Reshaping a minibinder against the oxidoreductase ResA

A tryptophan on a loop, just ahead of a Cys-Pro-Tyr-Cys motif, is the landmark of this site on the thiol-disulfide oxidoreductase ResA from Alteromonadaceae. Nearby lie a loop carrying a leucine and two glutamates, and another whose backbone is open to hydrogen bonding. The binder is a 66-residue miniprotein. All structures and binding outcomes here come from computation, and none has been measured.

Target sequence: MIFISSLAHAAEPDAPTKAKLKMAPQWSLFDAQGNEVKSSDFKGKPLVIHFWATWCPYCKKLQPGLDKLYKKYQAQGLQMIAISSLEEEDAKPQEELTARGISFKTLINGDKVGMEKFFVSGTPTTFFINAQGQVVVATRLSDPNDPRLEQVVKSLLPN

Starting binder: QEYFYLSFFKKFFKEVKKRIPDITREQFAAAFDAFMALNPDADDEELARRFAANLDPIVAYLREQQ

Folding the sequences together gives this model.
């Protein structure tokens, strides 16, 4: 567990204790089919949240790497969602994920949640949240093969 | 620099859209990405200053791509 606190995005000189991790905010958004999805739906489960936009090439580069981890660890309880923001009115974020073979869903119109609750400054931004609802790290990584992505995901899982 | 700052993106997209009303975020993102690649030594504030200073030629370039 030592290397968890030294993830590249939030490098620290000393490993902080788990008790100092901040709680993820509460939120509610909709998927492309009009179904409401709430943060409380993921209570007690590890969650990865990927903030993106259909016009963002770096997000599209990252997504196959996130999807590989989702497929690998979903049987162990890993939850993964995307949240799209700042889209054109005719954008089809879910259709674009599906067309590229991505298996996690995206929520839409995430502008206010991203900016006001997660303080997202840009895209891609990916939050890794443990089963206690604490943010372990947020990353700007775009390389789908970066080994730190799997290292963080494994740290969210039991054993 | 494989990251888009949303505050700069929104600000400059809005300025470009005033001049090119049909521009999409995807078209603008491609030009902004190219601009960042030409300014690899600029931090966020300097990149924003250079973009603002070059708005006229950036718009001219984008019109040629349409």

At the start, the binder's Phe4 rests against target Trp55, Cys56, Pro57 and Tyr58. The backbones of binder Phe4 and Leu6 hydrogen-bond to those of target Thr123 and Ser121, and the binder's first two helices both meet Trp55. In what follows, residues numbered below 50 are the binder's and the rest are the target's. Each mutant is made from the best design so far and compared with it, and swaps carry forward only where stated.

Q: What does p.Phe13Ser + p.Arg25Gln + p.Ala29Leu do? Arg25, in the second helix, lies against target Trp55, Leu86 and Glu88, holding Glu88 by a salt bridge and a backbone hydrogen bond. Phe13 only grazes Glu88, and Ala29 grazes Trp55.

A: The mutant is predicted to bind far more weakly. No reliable pose emerges, so its contacts are unknown. Glutamine cannot keep the salt bridge and leucine may crowd Trp55, but any of the swaps could be responsible.

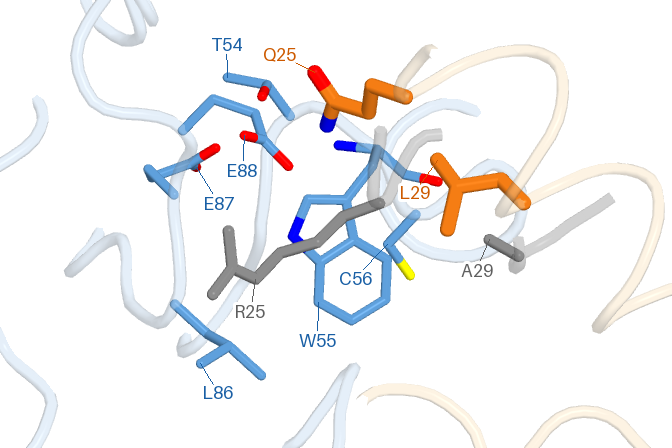
The swaps p.Arg25Gln + p.Ala29Leu, laid onto the earlier pose near Trp55, Leu86 and Glu88, with old side chains gray, new ones orange and target residues blue. Each close-up shows one of several predicted models, with close polar atoms joined by dashes; some don't hold up in repeat predictions, and the text doesn't count them.

Q: What about p.Leu6Val + p.Arg25Lys + p.Ala29Arg? Leu6, in the first helix, touches target Trp55, Ser121 and Gly122, while Arg25 pairs with Glu88 and Ala29 sits at the edge of Trp55.

A: Much weaker binding is predicted, with no dependable placement. Keeping a positive charge at position 25 is not enough here. Valine may reach too little of the target, or arginine may be too bulky at position 29.

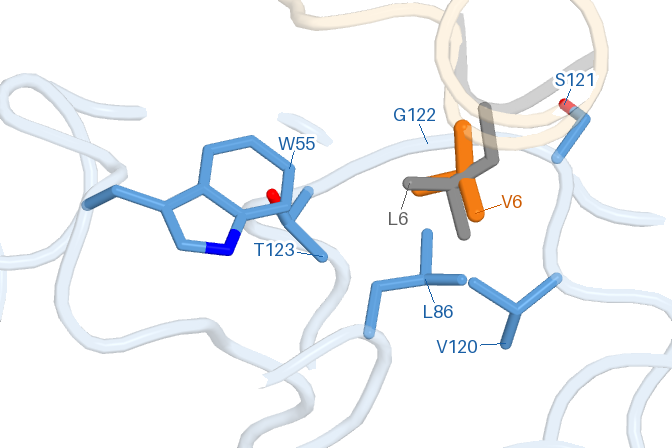
The swap p.Leu6Val beside target Trp55, Ser121 and Gly122.

Q: How does p.Ser7Lys + p.Phe9Met + p.Lys10Ile fare? Along the first helix, Ser7 brushes target Ser121, Phe9 contacts Trp55 and Leu86, and Lys10 leans on Leu86.

A: It is predicted to bind far more weakly, and its position on the target is uncertain. Losing the aromatic ring beside Trp55 is one plausible cause.

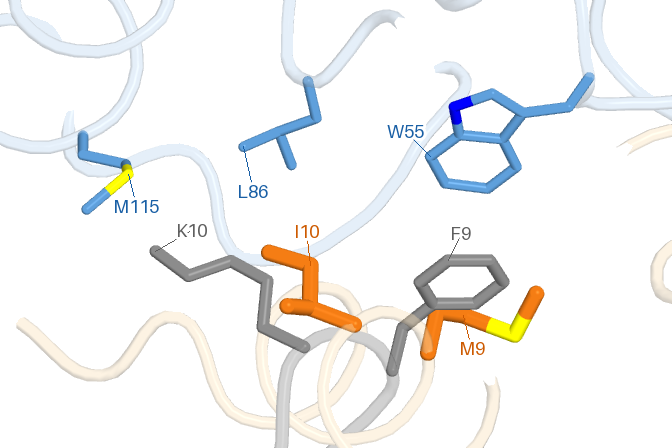
The swaps p.Phe9Met + p.Lys10Ile near target Trp55 and Leu86.

Q: Glu2, in the binder's opening loop, lies against target Tyr58, forms a salt bridge with Lys61 and hydrogen-bonds to Ser142. What follows from p.Glu2Ser?

A: This swap alone makes predicted binding much weaker. There is no trustworthy structure, but a short, neutral serine would give up the charge pairing with Lys61, which probably matters.

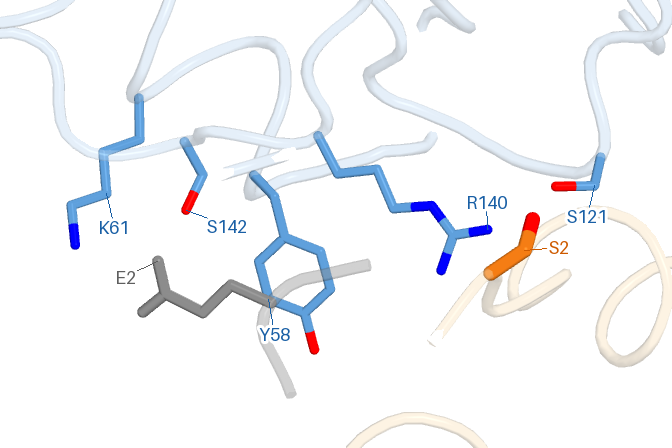
The swap p.Glu2Ser, overlaid on the earlier pose near target Tyr58, Lys61 and Ser142.

Q: Its neighbour Tyr3 covers target Gly122, Thr123, Pro124 and Arg140, with hydrogen bonds to Ser121 and the Gly122 backbone. What does p.Tyr3Val do?

A: The mutant is predicted to bind more weakly, and its contacts cannot be assigned. A small, branched valine presumably cannot span the surface that the ring covers.

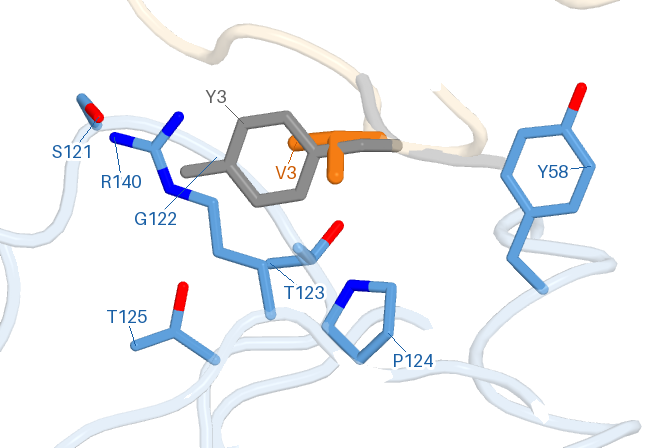
The swap p.Tyr3Val among target Gly122, Pro124 and Arg140.

Q: And p.Glu2Lys + p.Tyr3Leu + p.Met36Phe? Glu2 pairs with target Lys61, Tyr3 lies over Pro124 and Arg140, and Met36 in the second helix just reaches Tyr58.

A: Predicted binding falls steeply, leaving no credible pose. Lysine may repel Lys61 and leucine lacks a flat ring, though these effects cannot be separated from the change at position 36.

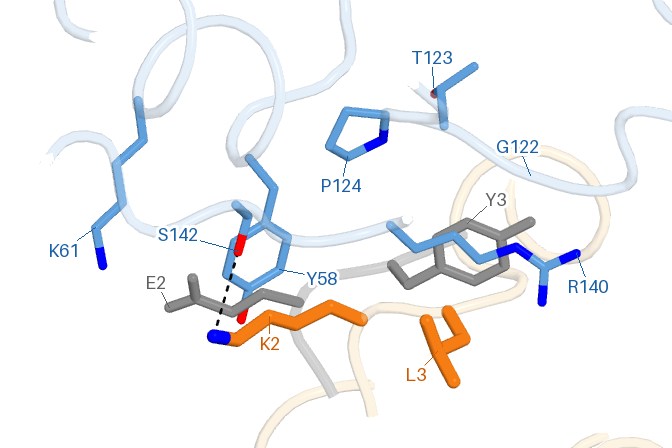
The swaps p.Glu2Lys + p.Tyr3Leu near target Lys61, Pro124 and Arg140.

Q: What happens with p.Glu2Lys + p.Tyr3Trp + p.Leu6Phe? These replace the partner of target Lys61, the ring over Pro124 and the leucine against Trp55, Ser121 and Gly122.

A: This mutant is predicted to bind more weakly. Lys2 still touches Tyr58 and makes a backbone hydrogen bond to Ser142, but the salt bridge is gone. Trp3 hydrogen-bonds to Thr125 and the Pro124 backbone, and Phe6 reaches Leu86 and Val120 through Thr123. Binder Tyr5 loses its hydrogen bond and packing with Arg140. The lost interactions may outweigh the new ones.

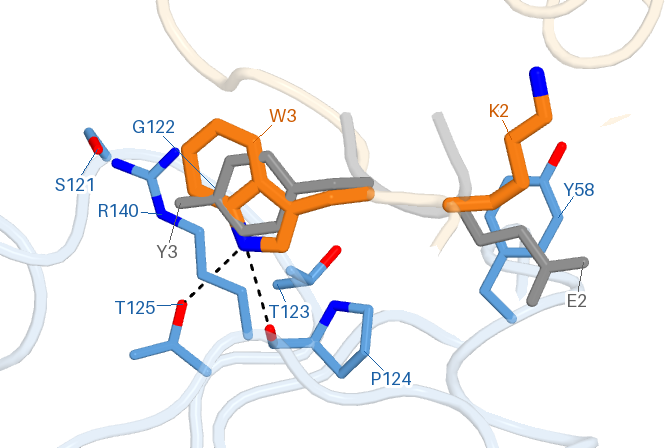
The swaps p.Glu2Lys + p.Tyr3Trp with target Tyr58, Pro124, Thr125 and Arg140.

Q: Phe9 sits against target Trp55 and Leu86. What does adding a hydroxyl through p.Phe9Tyr do?

A: Weaker binding is predicted, without a settled pose. The polar hydroxyl may be poorly accommodated among these hydrophobic neighbours.

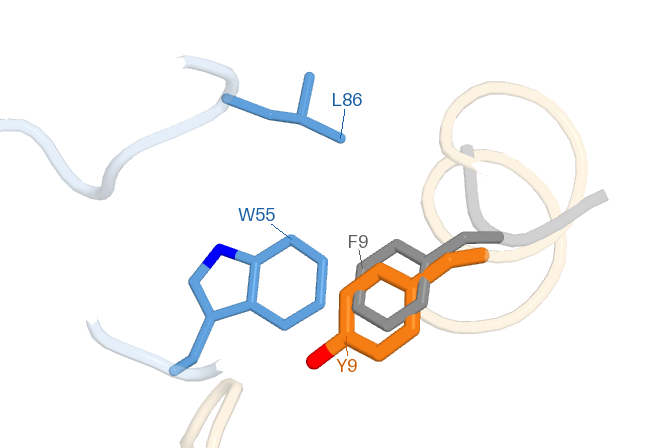
The swap p.Phe9Tyr beside target Trp55 and Leu86.

Q: Leu6 touches target Trp55, Ser121 and Gly122. What does p.Leu6Phe do by itself?

A: The mutant is predicted to bind more tightly and becomes the best design so far. Phe6 keeps the backbone bond to Ser121 and trades Trp55 for Leu86, Met115 and Thr123. Tyr3 now rests on Ser121 instead of hydrogen-bonding to it, and Tyr5 stops packing against Arg140. The larger ring probably fills the space between the target's loops better. The same swap appeared in an earlier combination, where its companions evidently masked the benefit.

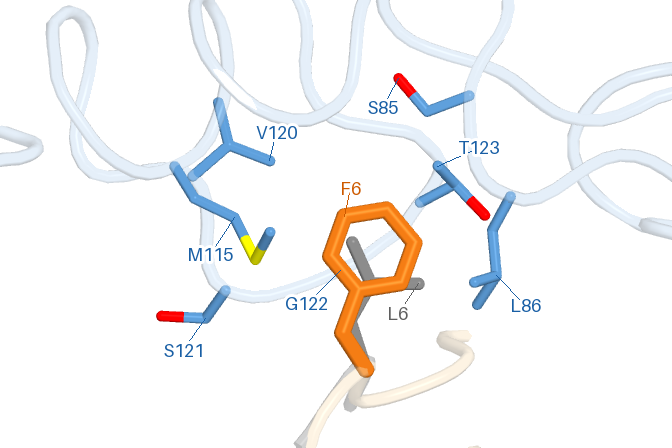
The swap p.Leu6Phe among target Leu86, Met115, Ser121 and Thr123.

Q: In this design Tyr3 covers target Ser121 through Pro124 and Arg140, hydrogen-bonding to Thr125 and the Gly122 backbone. What comes of p.Tyr3Phe?

A: It is predicted to bind far more weakly. Phe3 covers the same residues without the hydrogen bonds, while Tyr5 regains its packing on Arg140 and Phe6 adds Val120. The hydroxyl therefore seems valuable, at least with the rest of the binder as it stands.

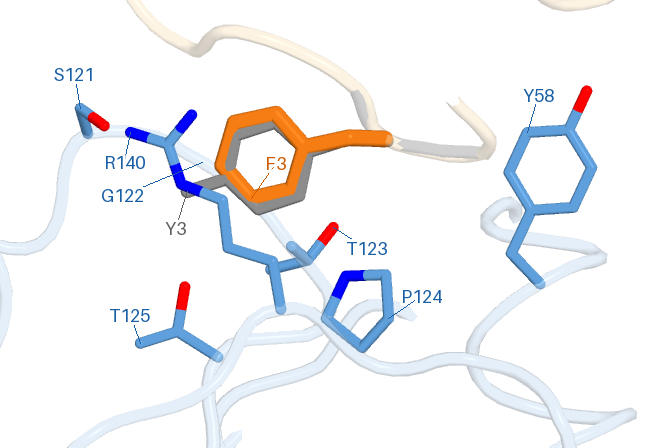
The swap p.Tyr3Phe near target Gly122, Pro124 and Thr125.

Q: How does p.Phe6Ser + p.Phe9Tyr + p.Asp33Leu compare? Phe6 lies between target Leu86 and the Ser121 loop, Phe9 touches Trp55, and Asp33 in the second helix contacts and hydrogen-bonds to Tyr58.

A: Computed binding is much weaker, and no clear pose is found. Serine removes the ring at position 6, tyrosine repeats an unfavorable swap, and leucine's side chain cannot hydrogen-bond, so all may contribute.

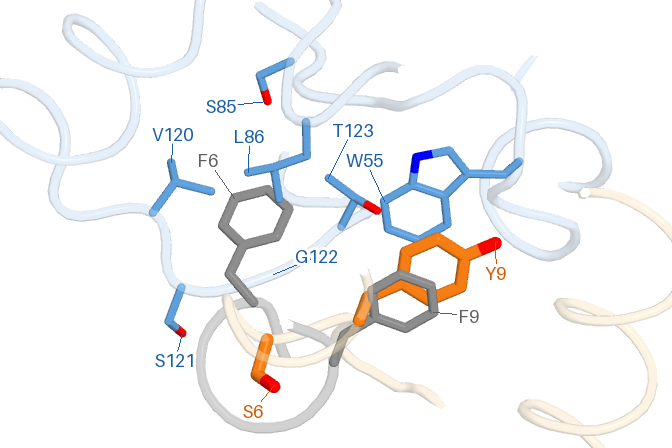
The swaps p.Phe6Ser + p.Phe9Tyr near target Trp55, Leu86 and Ser121.

Q: What about p.Tyr3Phe + p.Arg25Phe + p.Asp33Glu? Tyr3 hydrogen-bonds to target Gly122 and Thr125, Arg25 lies across Trp55 and Leu86 to pair with Glu88, and Asp33 hydrogen-bonds to Tyr58.

A: This mutant is predicted to bind more tightly, and all three swaps join Phe6 in the best design so far. Phe25 lies against Trp55, Leu86, Glu87 and Glu88, losing the salt bridge but keeping the backbone hydrogen bond. Glu33 rests on Pro57 and Tyr58, and Phe3 covers Gly122 through Pro124 and Arg140. Elsewhere Phe9 regains Leu86, and Ala29 settles onto Trp55 as Glu26 leaves it. Since p.Tyr3Phe alone was costly, better packing at position 25, 33 or both probably compensates for it or changes its effect.

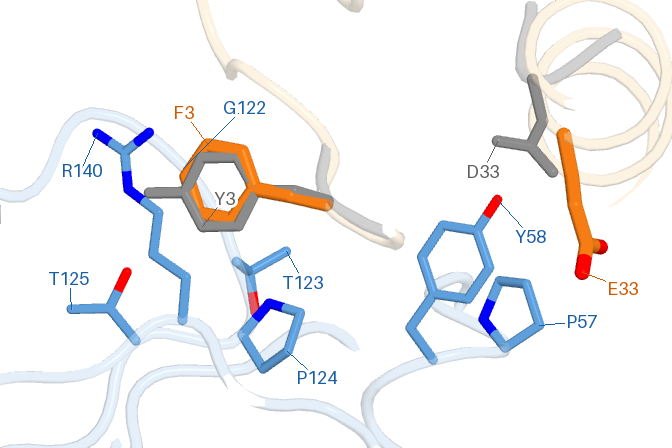
The swaps p.Tyr3Phe + p.Asp33Glu with target Pro57, Tyr58, Pro124 and Arg140.

Q: Phe4, in the opening loop, spans target Trp55 through Tyr58, whereas helix residues Phe13 and Ala37 have no lasting target contact. What does p.Phe4Ile + p.Phe13Tyr + p.Ala37Asp do?

A: The prediction is for much weaker binding. Ile4 keeps the backbone bond to Thr123 but misses Pro57. Tyr13 hydrogen-bonds to Glu88, Asp37 touches Pro57, and Phe6 gains Trp55, Met115 and Val120. However, Phe25 loses Leu86 and its bond to Glu88, and Glu26 loses a salt bridge with Lys60. New contacts at the rim apparently cannot repay the disruption of established ones.

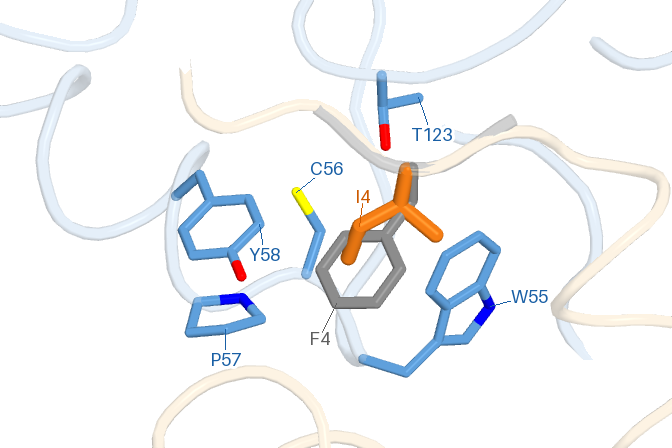
The swap p.Phe4Ile against target Trp55, Cys56, Pro57 and Tyr58.

Q: Ala29 now rests on target Trp55. What is the effect of p.Ala29Gly?

A: The mutant is predicted to bind far more weakly. Gly29 only skims Trp55 and Pro57. Removing the methyl group probably leaves a gap, and glycine may also loosen the helix.

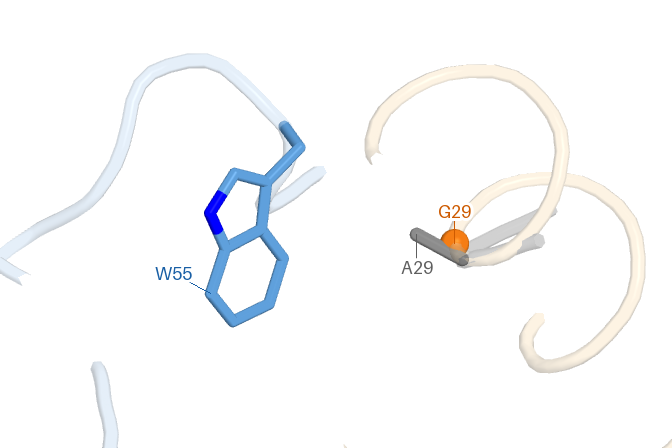
The swap p.Ala29Gly beside target Trp55.

Q: What follows from p.Glu2Leu + p.Ala29Pro + p.Glu33Ala? Glu2 engages target Tyr58, Lys61 and Ser142, Ala29 meets Trp55, and Glu33 lies along Pro57 and Tyr58.

A: Predicted binding weakens greatly, and the complex cannot be modelled with confidence. Proline may distort the second helix, adding to the loss of the Lys61 pairing.

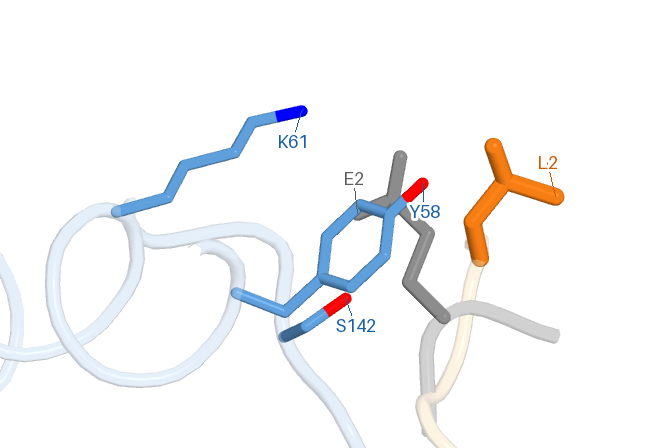
The swap p.Glu2Leu near target Tyr58, Lys61 and Ser142.

Q: And p.Glu2Arg + p.Phe9Ala + p.Glu33Ala? Here the glutamates facing target Lys61 and Pro57 change along with the ring against Trp55 and Leu86.

A: It too is predicted to bind far more weakly, with no reliable arrangement. Arginine would put like charges together, and both alanines would remove packing surface.

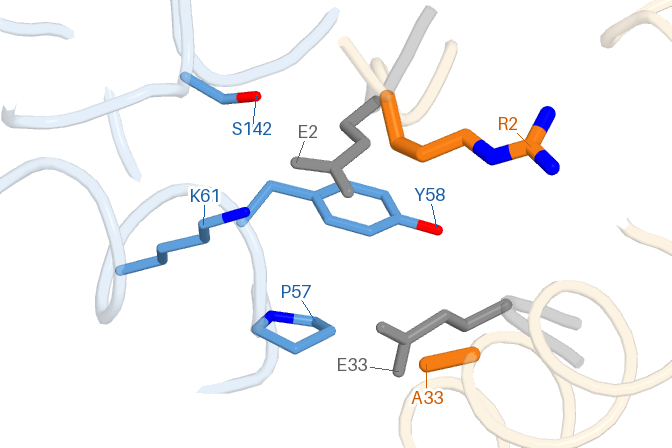
The swaps p.Glu2Arg + p.Glu33Ala near target Pro57, Tyr58 and Lys61.

Q: Gln1 hardly reaches target Arg140, Phe9 contacts Trp55 and Leu86, and Glu26 in the second helix pairs with Lys60. How does p.Gln1Glu + p.Phe9Tyr + p.Glu26Arg fare?

A: Far weaker binding is expected, and the pose is unresolved. Repulsion between Arg26 and Lys60 may compound the cost already seen for Tyr9.

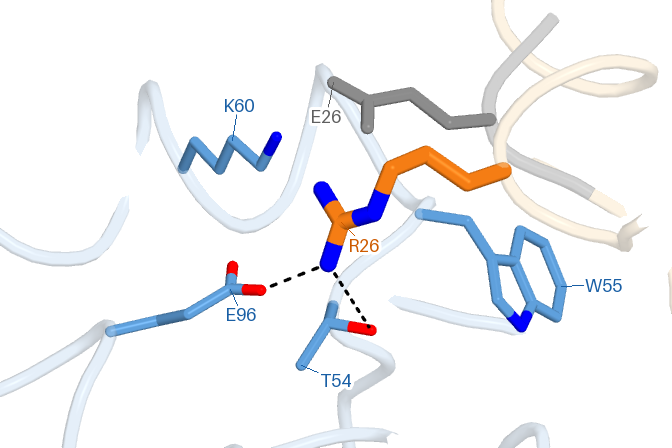
The swap p.Glu26Arg near target Trp55 and Lys60.

Q: What does p.Phe3Pro + p.Lys10Leu + p.Glu26Ala do? Phe3 covers target Gly122 through Pro124 and Arg140, Lys10 leans on Leu86, and Glu26 pairs with Lys60.

A: The mutant is predicted to bind much more weakly and has no convincing pose. Proline removes the aromatic ring and may bend the loop beside Phe4, while alanine cannot form a salt bridge.

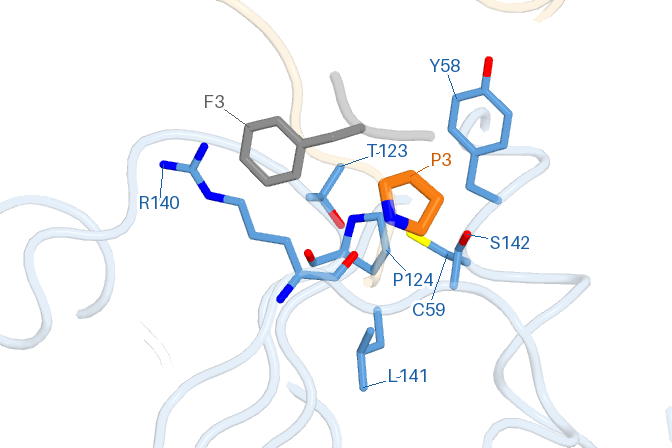
The swap p.Phe3Pro, placed on the earlier pose near target Thr123, Pro124 and Arg140.

Q: What about p.Phe3Asn + p.Glu26Val + p.Glu33Ser? These replace the ring over target Pro124, the partner of Lys60 and the side chain along Pro57 and Tyr58.

A: Predicted binding is far weaker. Without a dependable structure, contacts cannot explain it, though less packing and a missing charge pair are reasonable guesses.

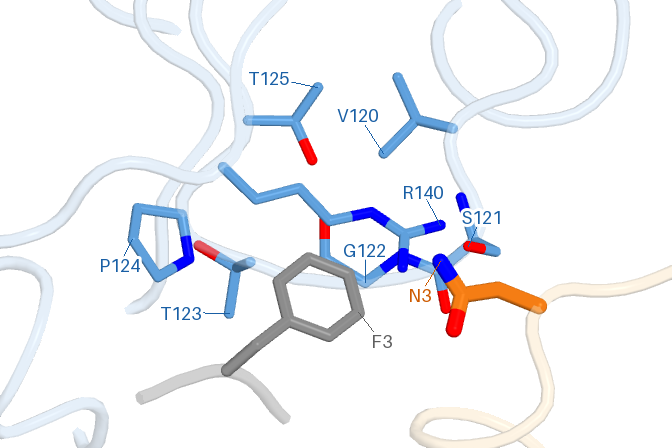
The swap p.Phe3Asn, overlaid on the earlier pose near target Gly122, Pro124 and Arg140.

The best design overall carries p.Tyr3Phe + p.Leu6Phe + p.Arg25Phe + p.Asp33Glu. Its interface is modelled with confidence, and it is predicted to bind far more tightly than the starting binder.

Final binder: QEFFYFSFFKKFFKEVKKRIPDITFEQFAAAFEAFMALNPDADDEELARRFAANLDPIVAYLREQQ

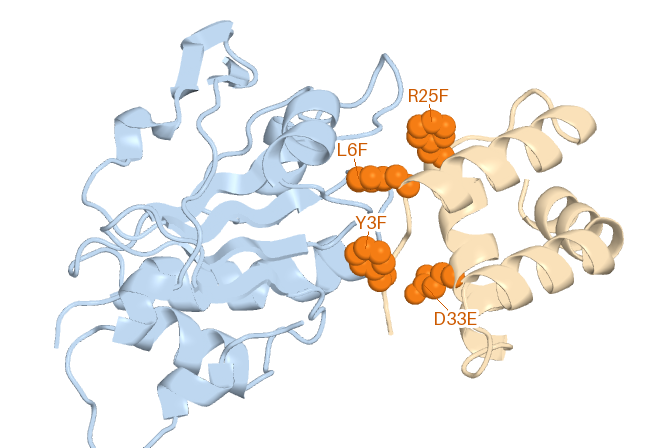
The whole final complex, with the target pale blue, the binder pale orange and side chains that differ from the start as orange spheres.

The predictions favor a binder that pairs its backbone with target Ser121 and Thr123 and sets aromatic rings around Trp55 and Leu86. Phenylalanine at position 6 is the one gain shown by a single swap. Position 9 prefers phenylalanine to tyrosine, and position 29 prefers alanine's methyl against Trp55 to glycine. Phe4 over the cysteine motif, Phe25 across Trp55 and Leu86, and Glu33 along Pro57 and Tyr58 also belong to the favored interface, though they were changed only in combinations. Position 3 appears to want an aromatic ring, and dropping its hydroxyl was tolerated only alongside Phe25 and Glu33.

At the edge, the predictions favor acidic side chains facing the target's lysines, most clearly Glu2 with Lys61 and more tentatively Glu26 with Lys60. They argue against removing or reversing those charges, shrinking the interface rings, or putting glycine or proline in the helix beside Trp55.